The binder covers a surface formed by a helix, the loop after it and an adjoining strand, where nonpolar side chains lie among glutamines and a glutamate. This surface belongs to the UPF0102 protein SAMN02745866_03246 from Gammaproteobacteria.

Target sequence: MIFKARKTTAKRKAGDDAEYAALLHLEKNGLRLLHRNYQCKYGEIDLIMKTANTLVFVEVRLRKSSQFGSAAETVTAQKQQKVILSSQHYLLEKKLPENTAMRFDVVASDGHNLDWIPAAF

The starting design is a 66-residue minibinder: MRRRRPKLYSLRVLRLFQPDPSGDYILIKASNFRPVPGVEYTRKGDYVYVPAKDFLKVFLAFREQQ

Structure prediction before any mutation:
């Protein structure tokens, strides 16, 4: 008996769990959530967070491999571009100082451990 | 001279890059643009049009100059 549908459901649940774990981890480290699962015509941003005066745009990645050291380098140039353009779209209507600092973080997860890579790209 | 490369941007820098209405190009004011190897571009008036697929290369090169 083959349970192929459960594999797809388990992968989707594992991705949602990894995103929530990343959120909790980042909040424990002093970041505050502004928006979750932001979507626009250019792409998606998993987590939009803030420190004191720095905006932090977070890409959460679920990995099968135990090789975490390359997680930031496995975010394709195409995905990095989509995240950066989506952040620009998010900020179009925001009334923020022009010197507001911003960075793009990656959180990689294998379902057990998180690897937080600040300013990954 | 450089010991590390913090990848930190300002809102002003991000806003220098504008998608054109078609989504095929990114516009930057010509005064802020420096040519990037391997990136085709067209200057039209005060703006340079860079193919959207090459945006990241131009954006990161601009960040390196800050």
């Amino acid at each position: 008996m083959i349970f192929k549908a459960r594999k797809t459901t388990a992968k989707r649940k594992a991705g949602d769990d990894a995103e929530y774990a990343a959120l909790l981890h980042l909040e424990k480290n002093g970041l505050r959530l502004l928006h979750r699962n932001y979507q626009c015509k250019y792409g998606e941003i998993d987590l939009i967070m803030k420190t004191a005066n720095t905006l932090v745009f977070v890409e959460v990645r679920l990995r099968k491999s135990s090789q975490f050291g390359s997680a930031a380098e496995t975010v394709t140039a195409q995905k990095q571009q989509k995240v950066i353009l989506s952040s620009q779209h998010y900020l179009l209507e925001k009334k923020l100082p022009e010197n507001t600092a911003m960075r793009f973080d990656v959180v990689a997860s294998d379902g057990h451990n998180l690897d937080w890579i600040p300013a990954a790209f | 001279m450089r010991r590390r490369r913090p990848k930190l941007y300002s809102l002003r820098v991000l806003r220098l890059f504008q998608p054109d209405p078609s989504g095929d190009y990114i516009l930057i004011k010509a005064s802020n643009f420096r040519p990037v190897p391997g990136v085709e571009y067209t200057r039209k008036g005060d703006y340079v049009y860079v193919p959207a697929k090459d945006f990241l290369k131009v954006f990161l090169a601009f960040r390196e100059q800050q």

All structures and binding effects here are computed, and only experiments could confirm them. Each candidate carries one mutation in the incumbent, the best binder so far.

Problem: What does leucine 11 to phenylalanine do in the binder's first helix?

Solution: The candidate is predicted to bind better and becomes the incumbent. Leucine rests against target Leu91, Leu96 and Glu98; the ring exchanges Leu96 for Leu92, while binder Arg12 gains a salt bridge to target Glu98. A larger nonpolar side chain probably fills the space between helix and loop better.

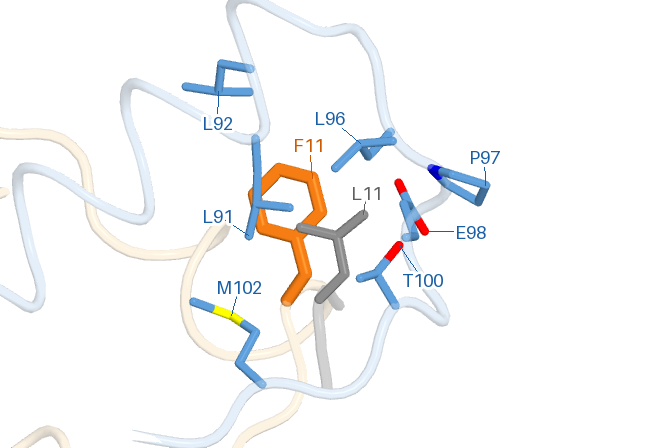
Leucine 11 (gray) to phenylalanine (orange), with target residues including Leu91, Leu92 and Glu98 in blue. Throughout, dashed lines are the polar contacts of just the one model drawn; the text follows the consensus of the predictions, so the two can differ.

Problem: How does phenylalanine 11 to tyrosine fare?

Solution: This mutation is predicted to weaken binding, so Phe11 stays. Tyrosine hydrogen-bonds to the backbone of target Leu92 but loses the packing against that residue and a backbone bond to target Thr100. The hydroxyl may push the ring out of position.

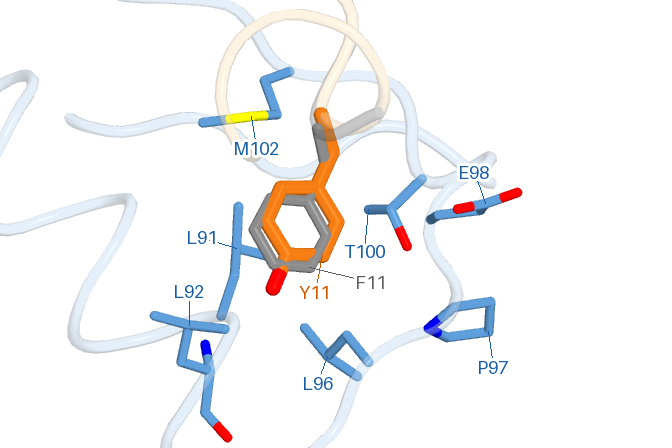
Phenylalanine 11 to tyrosine, beside target Leu91, Leu92 and Thr100.

Problem: What follows from leucine 60 to arginine, in the second helix?

Solution: A large predicted gain makes this candidate the incumbent. Leucine has no lasting contact with the target, whereas arginine hydrogen-bonds to target Gln80. Its length and polar tip seem suited to an amide that leucine cannot bond with.

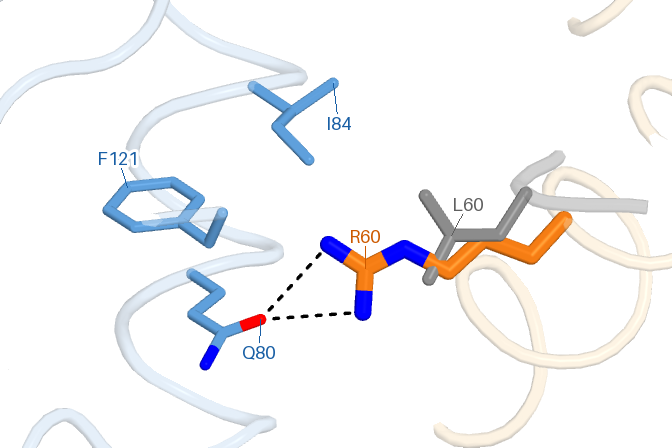
Leucine 60 to arginine, with target Gln80, Ile84 and Phe121.

Problem: Does proline 19 to valine, in a loop, alter binding?

Solution: The candidate is predicted to bind far worse and is dropped. Both residues lie against target Tyr42, so the local contacts do not explain the result. Proline restricts its backbone and may hold the loop in a useful shape.

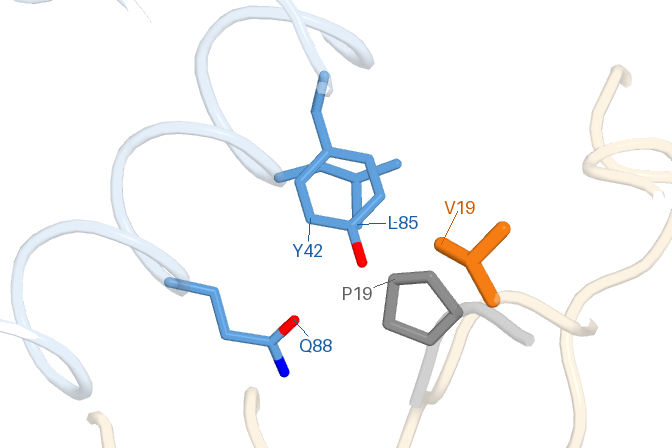
Proline 19 to valine, near target Tyr42, Leu85 and Gln88.

Problem: What comes of arginine 63 to asparagine, in the second helix?

Solution: By the model, this candidate is more likely to bind, and it takes over as incumbent. Neither residue touches the target consistently. Elsewhere, binder Phe59 replaces binder Tyr9 against target Ile84 and some hydrogen bonding disappears, which leaves the gain without a clear explanation.

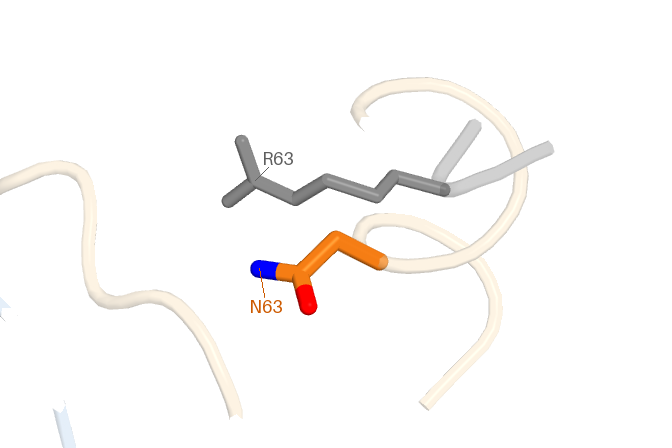
Arginine 63 to asparagine, with no target residue near enough to draw.

Problem: What is the effect of phenylalanine 11 to methionine?

Solution: It brings a large predicted loss, and the incumbent stands. Methionine reaches target Met102 but gives up target Leu92 and Pro97, and binder Arg12 loses its backbone bond to target Glu98. A flexible chain apparently supports this target loop less well than a flat ring.

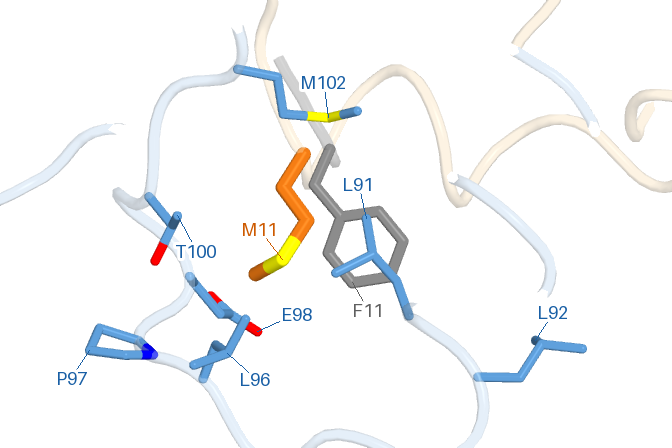
Phenylalanine 11 to methionine, among target Leu92, Pro97 and Met102.

Problem: How does the first helix respond to arginine 15 to glutamate?

Solution: Binding is predicted to weaken sharply, so Arg15 remains. Arginine forms a salt bridge with target Glu98. Glutamate touches target Leu92 but puts a negative charge near Glu98, probably turning attraction into repulsion.

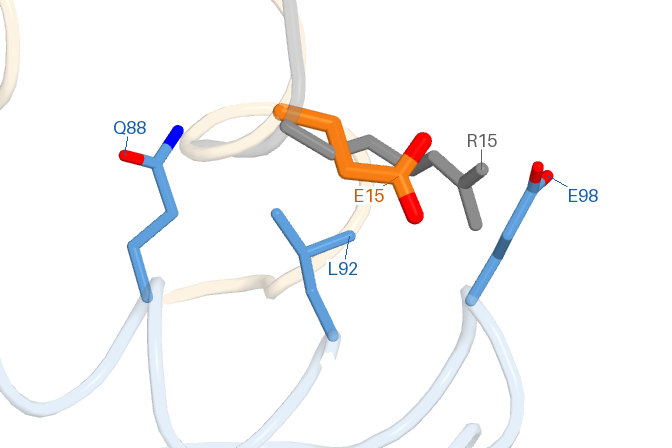
Arginine 15 to glutamate, with target Gln88, Leu92 and Glu98.

Problem: What happens with phenylalanine 55 to tyrosine, in the second helix?

Solution: The model makes this candidate much less likely to bind, and it is set aside. Both rings contact target Gln81, Ile84 and Leu85, so the partners alone give no reason. Burying a hydroxyl beside nonpolar side chains may be the cost.

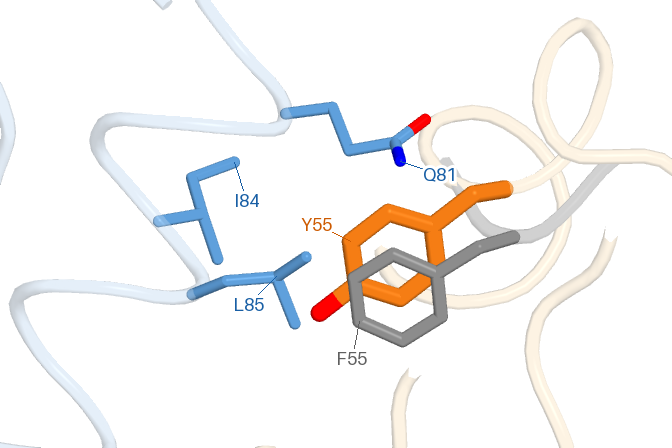
Phenylalanine 55 to tyrosine, beside target Gln81, Ile84 and Leu85.

Problem: Where does leucine 14 to histidine, in the first helix, lead?

Solution: The predicted loss is large, and Leu14 is kept. Histidine retains leucine's contacts with target Ile84, Gln88 and Met102 and adds hydrogen bonds, including to target Ser87. These probably fail to repay the cost of taking a polar ring out of water.

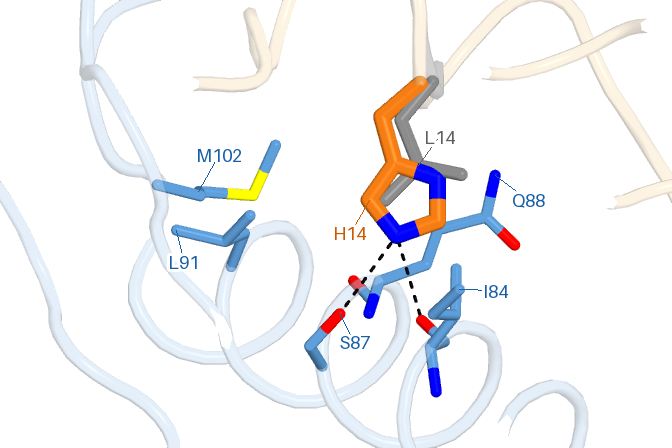
Leucine 14 to histidine, among target Ile84, Ser87, Gln88 and Met102.

Problem: With binder Arg60 and Asn63 in place, what does phenylalanine 11 to tyrosine do?

Solution: It is again predicted to bind worse and is not adopted. The backbone bond to target Thr100 survives this time, but packing against target Leu92 still gives way to a hydrogen bond. That recurring trade points to the hydroxyl as the likely cause.

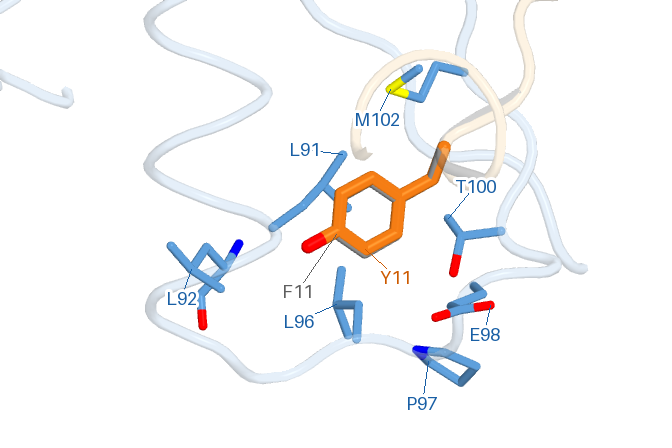
Phenylalanine 11 to tyrosine, with target Leu92, Leu96 and Thr100.

Problem: How does tyrosine 9 to tryptophan, in the loop before the first helix, perform?

Solution: The mutation is predicted to weaken binding greatly, so Tyr9 stays. Both residues pair their backbone with target Met102 and lean on target Phe104 and Phe121. Tryptophan adds local contacts, but binder Phe11 loses packing against target Leu96 and Thr100, suggesting that the bulk disturbs the neighboring fit.

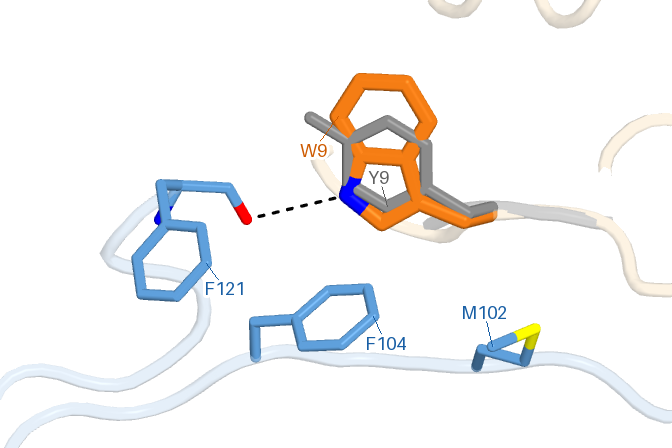
Tyrosine 9 to tryptophan, near target Met102, Phe104 and Phe121.

Problem: What results from phenylalanine 17 to aspartate, in the loop after the first helix?

Solution: The candidate is far less likely to bind, by the model, and is discarded. Phenylalanine bonds to target Gln88 through its backbone, but the variant cannot be placed reliably, so its contacts are unknown. The ring may help shape the binder itself.

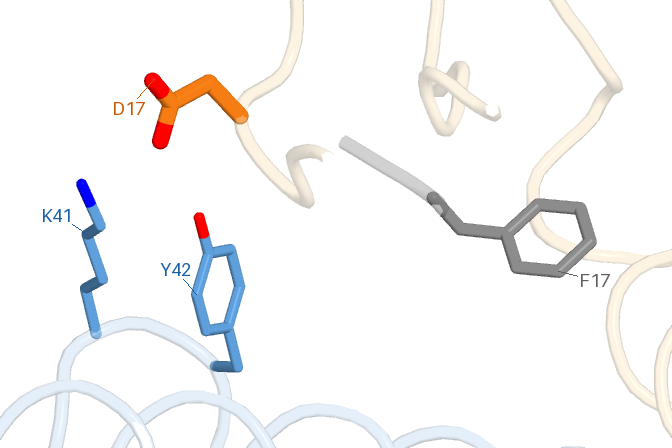
Phenylalanine 17 to aspartate, overlaid on the incumbent's pose, with target Lys41 and Tyr42.

Problem: What about lysine 7 to glutamate, in the opening loop?

Solution: Predicted binding is about the same, and the incumbent is retained. Either side chain only grazes target Met102, Arg103 and Ala119, which may be why reversing the charge matters little.

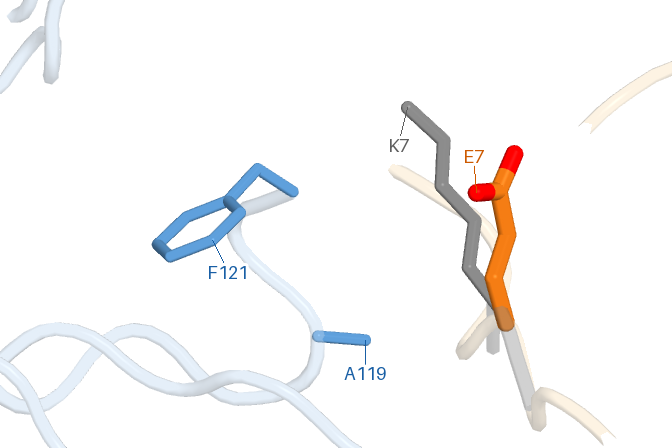
Lysine 7 to glutamate, beside target Ala119 and Phe121.

Problem: How does phenylalanine 59 to methionine, in the second helix, compare?

Solution: It is predicted to bind much worse, so Phe59 remains. The ring sits against target Ile84, which methionine hardly reaches, and binder Phe55 and Leu56 lose contacts along the same target helix. The ring probably helps seat this whole patch.

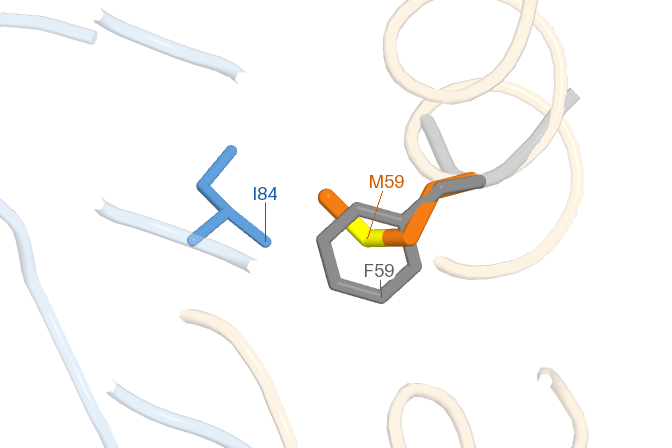
Phenylalanine 59 to methionine, next to target Ile84.

Problem: Does proline 6 to glutamine, in the opening loop, alter binding?

Solution: The prediction is essentially unchanged, and Pro6 stays. Glutamine settles against target Ala119, which proline only brushes, while binder Ala52 loses a backbone bond to target Gln81. Added contact at this edge seems to bring no net benefit.

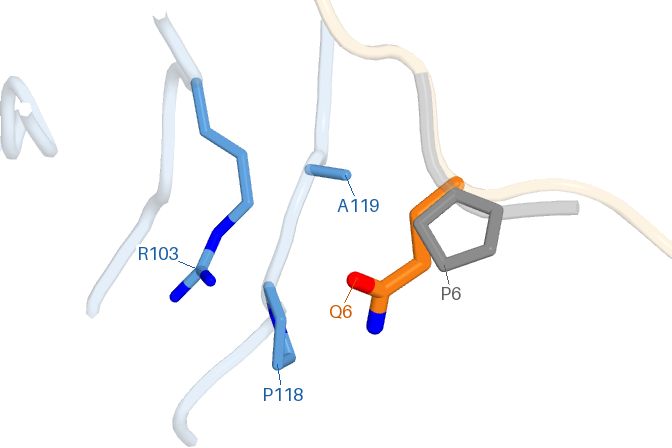
Proline 6 to glutamine, with target Arg103, Pro118 and Ala119.

Problem: What does arginine 15 to glycine do?

Solution: A large predicted loss leaves the incumbent in place. The salt bridge to target Glu98 vanishes, and glycine makes only faint contact with target Gln88. Repulsion is thus not needed for a loss here, though glycine may also loosen the helix.

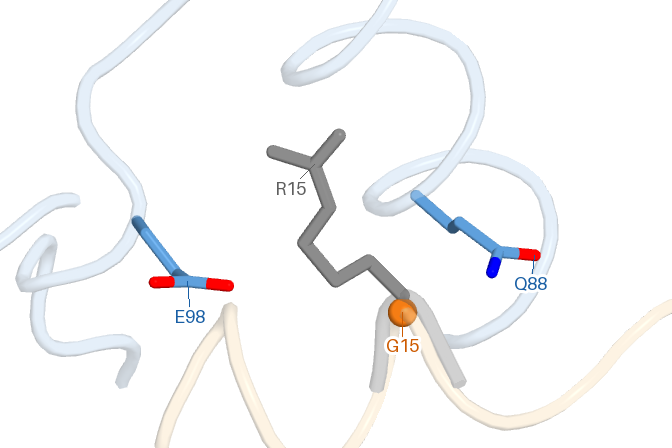
Arginine 15 to glycine, near target Gln88 and Glu98.

Problem: How does arginine 60 to glutamate turn out?

Solution: The mutation is predicted to weaken binding, so Arg60 is kept. Glutamate loses the hydrogen bond to target Gln80 and, like the original leucine, finds no stable partner. Arginine's reach and hydrogen-bond donors appear to matter more than polarity alone.

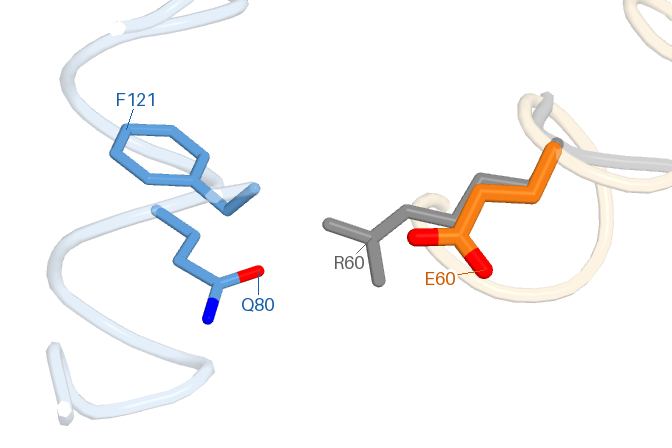
Arginine 60 to glutamate, with target Gln80 and Phe121.

Problem: What follows from leucine 56 to glutamine, in the second helix?

Solution: This candidate is predicted to bind far worse and is dropped. Leucine lies against target Ala77 and Gln81, whereas glutamine shifts to target Ile84 and hydrogen-bonds to target Gln80. Binder Ala52 also loses its bond to Gln81, so the new contacts probably come at the expense of the original fit.

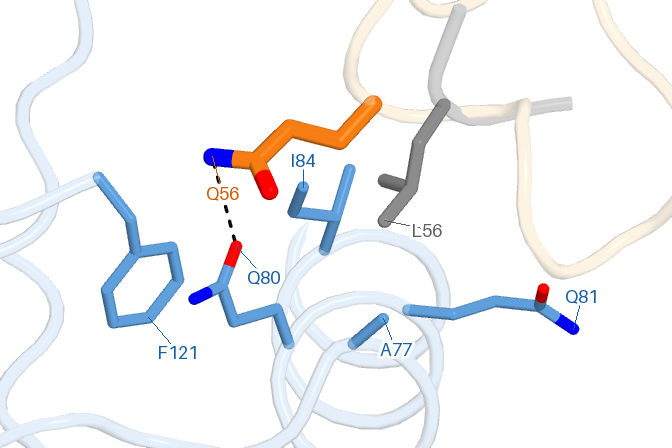
Leucine 56 to glutamine, among target Ala77, Gln80, Gln81 and Ile84.

Problem: What is the effect of arginine 15 to tyrosine?

Solution: Binding is much less likely, by the model, and Arg15 stays. Tyrosine contacts target Leu92 and Glu98 but cannot form the salt bridge. Like glutamate and glycine, it lacks a positive charge, the likeliest shared cause.

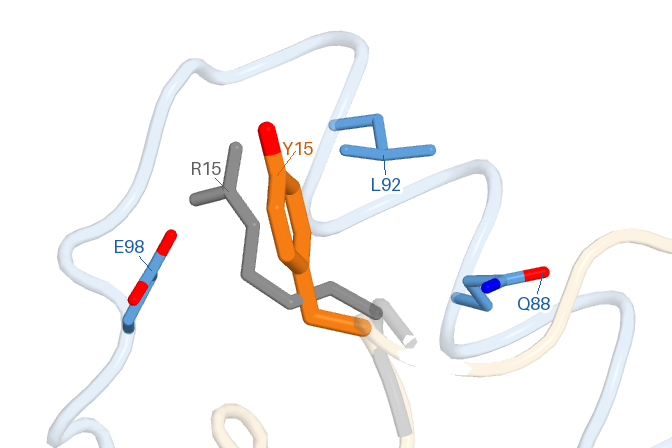
Arginine 15 to tyrosine, beside target Gln88, Leu92 and Glu98.

The best design combines leucine 11 to phenylalanine, leucine 60 to arginine and arginine 63 to asparagine, and is predicted to bind far better than the start.

Its sequence: MRRRRPKLYSFRVLRLFQPDPSGDYILIKASNFRPVPGVEYTRKGDYVYVPAKDFLKVFRAFNEQQ

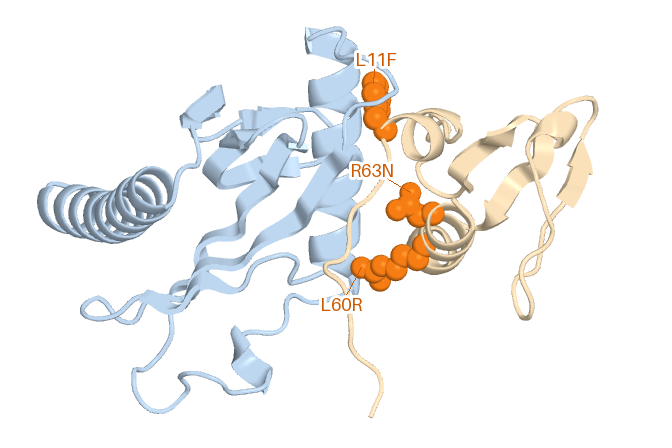
The final complex, with the target pale blue, the binder pale orange and the mutated side chains as orange spheres.

Against this target, the predictions favor closely fitted nonpolar side chains: binder Phe11 between target Leu91, Leu92 and the following loop, Leu14 against target Ile84 and Met102, and binder Phe55, Leu56 and Phe59 along the target helix. Around them, they favor arginine at binder position 15 for target Glu98 and at position 60 for target Gln80, with binder Tyr9 beside the target strand. Binder Phe17, Pro19 and Asn63 are also preferred, for less evident reasons, while positions 6 and 7 tolerate the mutations tried.

The predictions disfavor polar groups at the nonpolar positions, even when they add hydrogen bonds. They also weigh against methionine in place of the rings at binder positions 11 and 59, extra bulk at 9, and loss of the positive side chains at 15 and 60.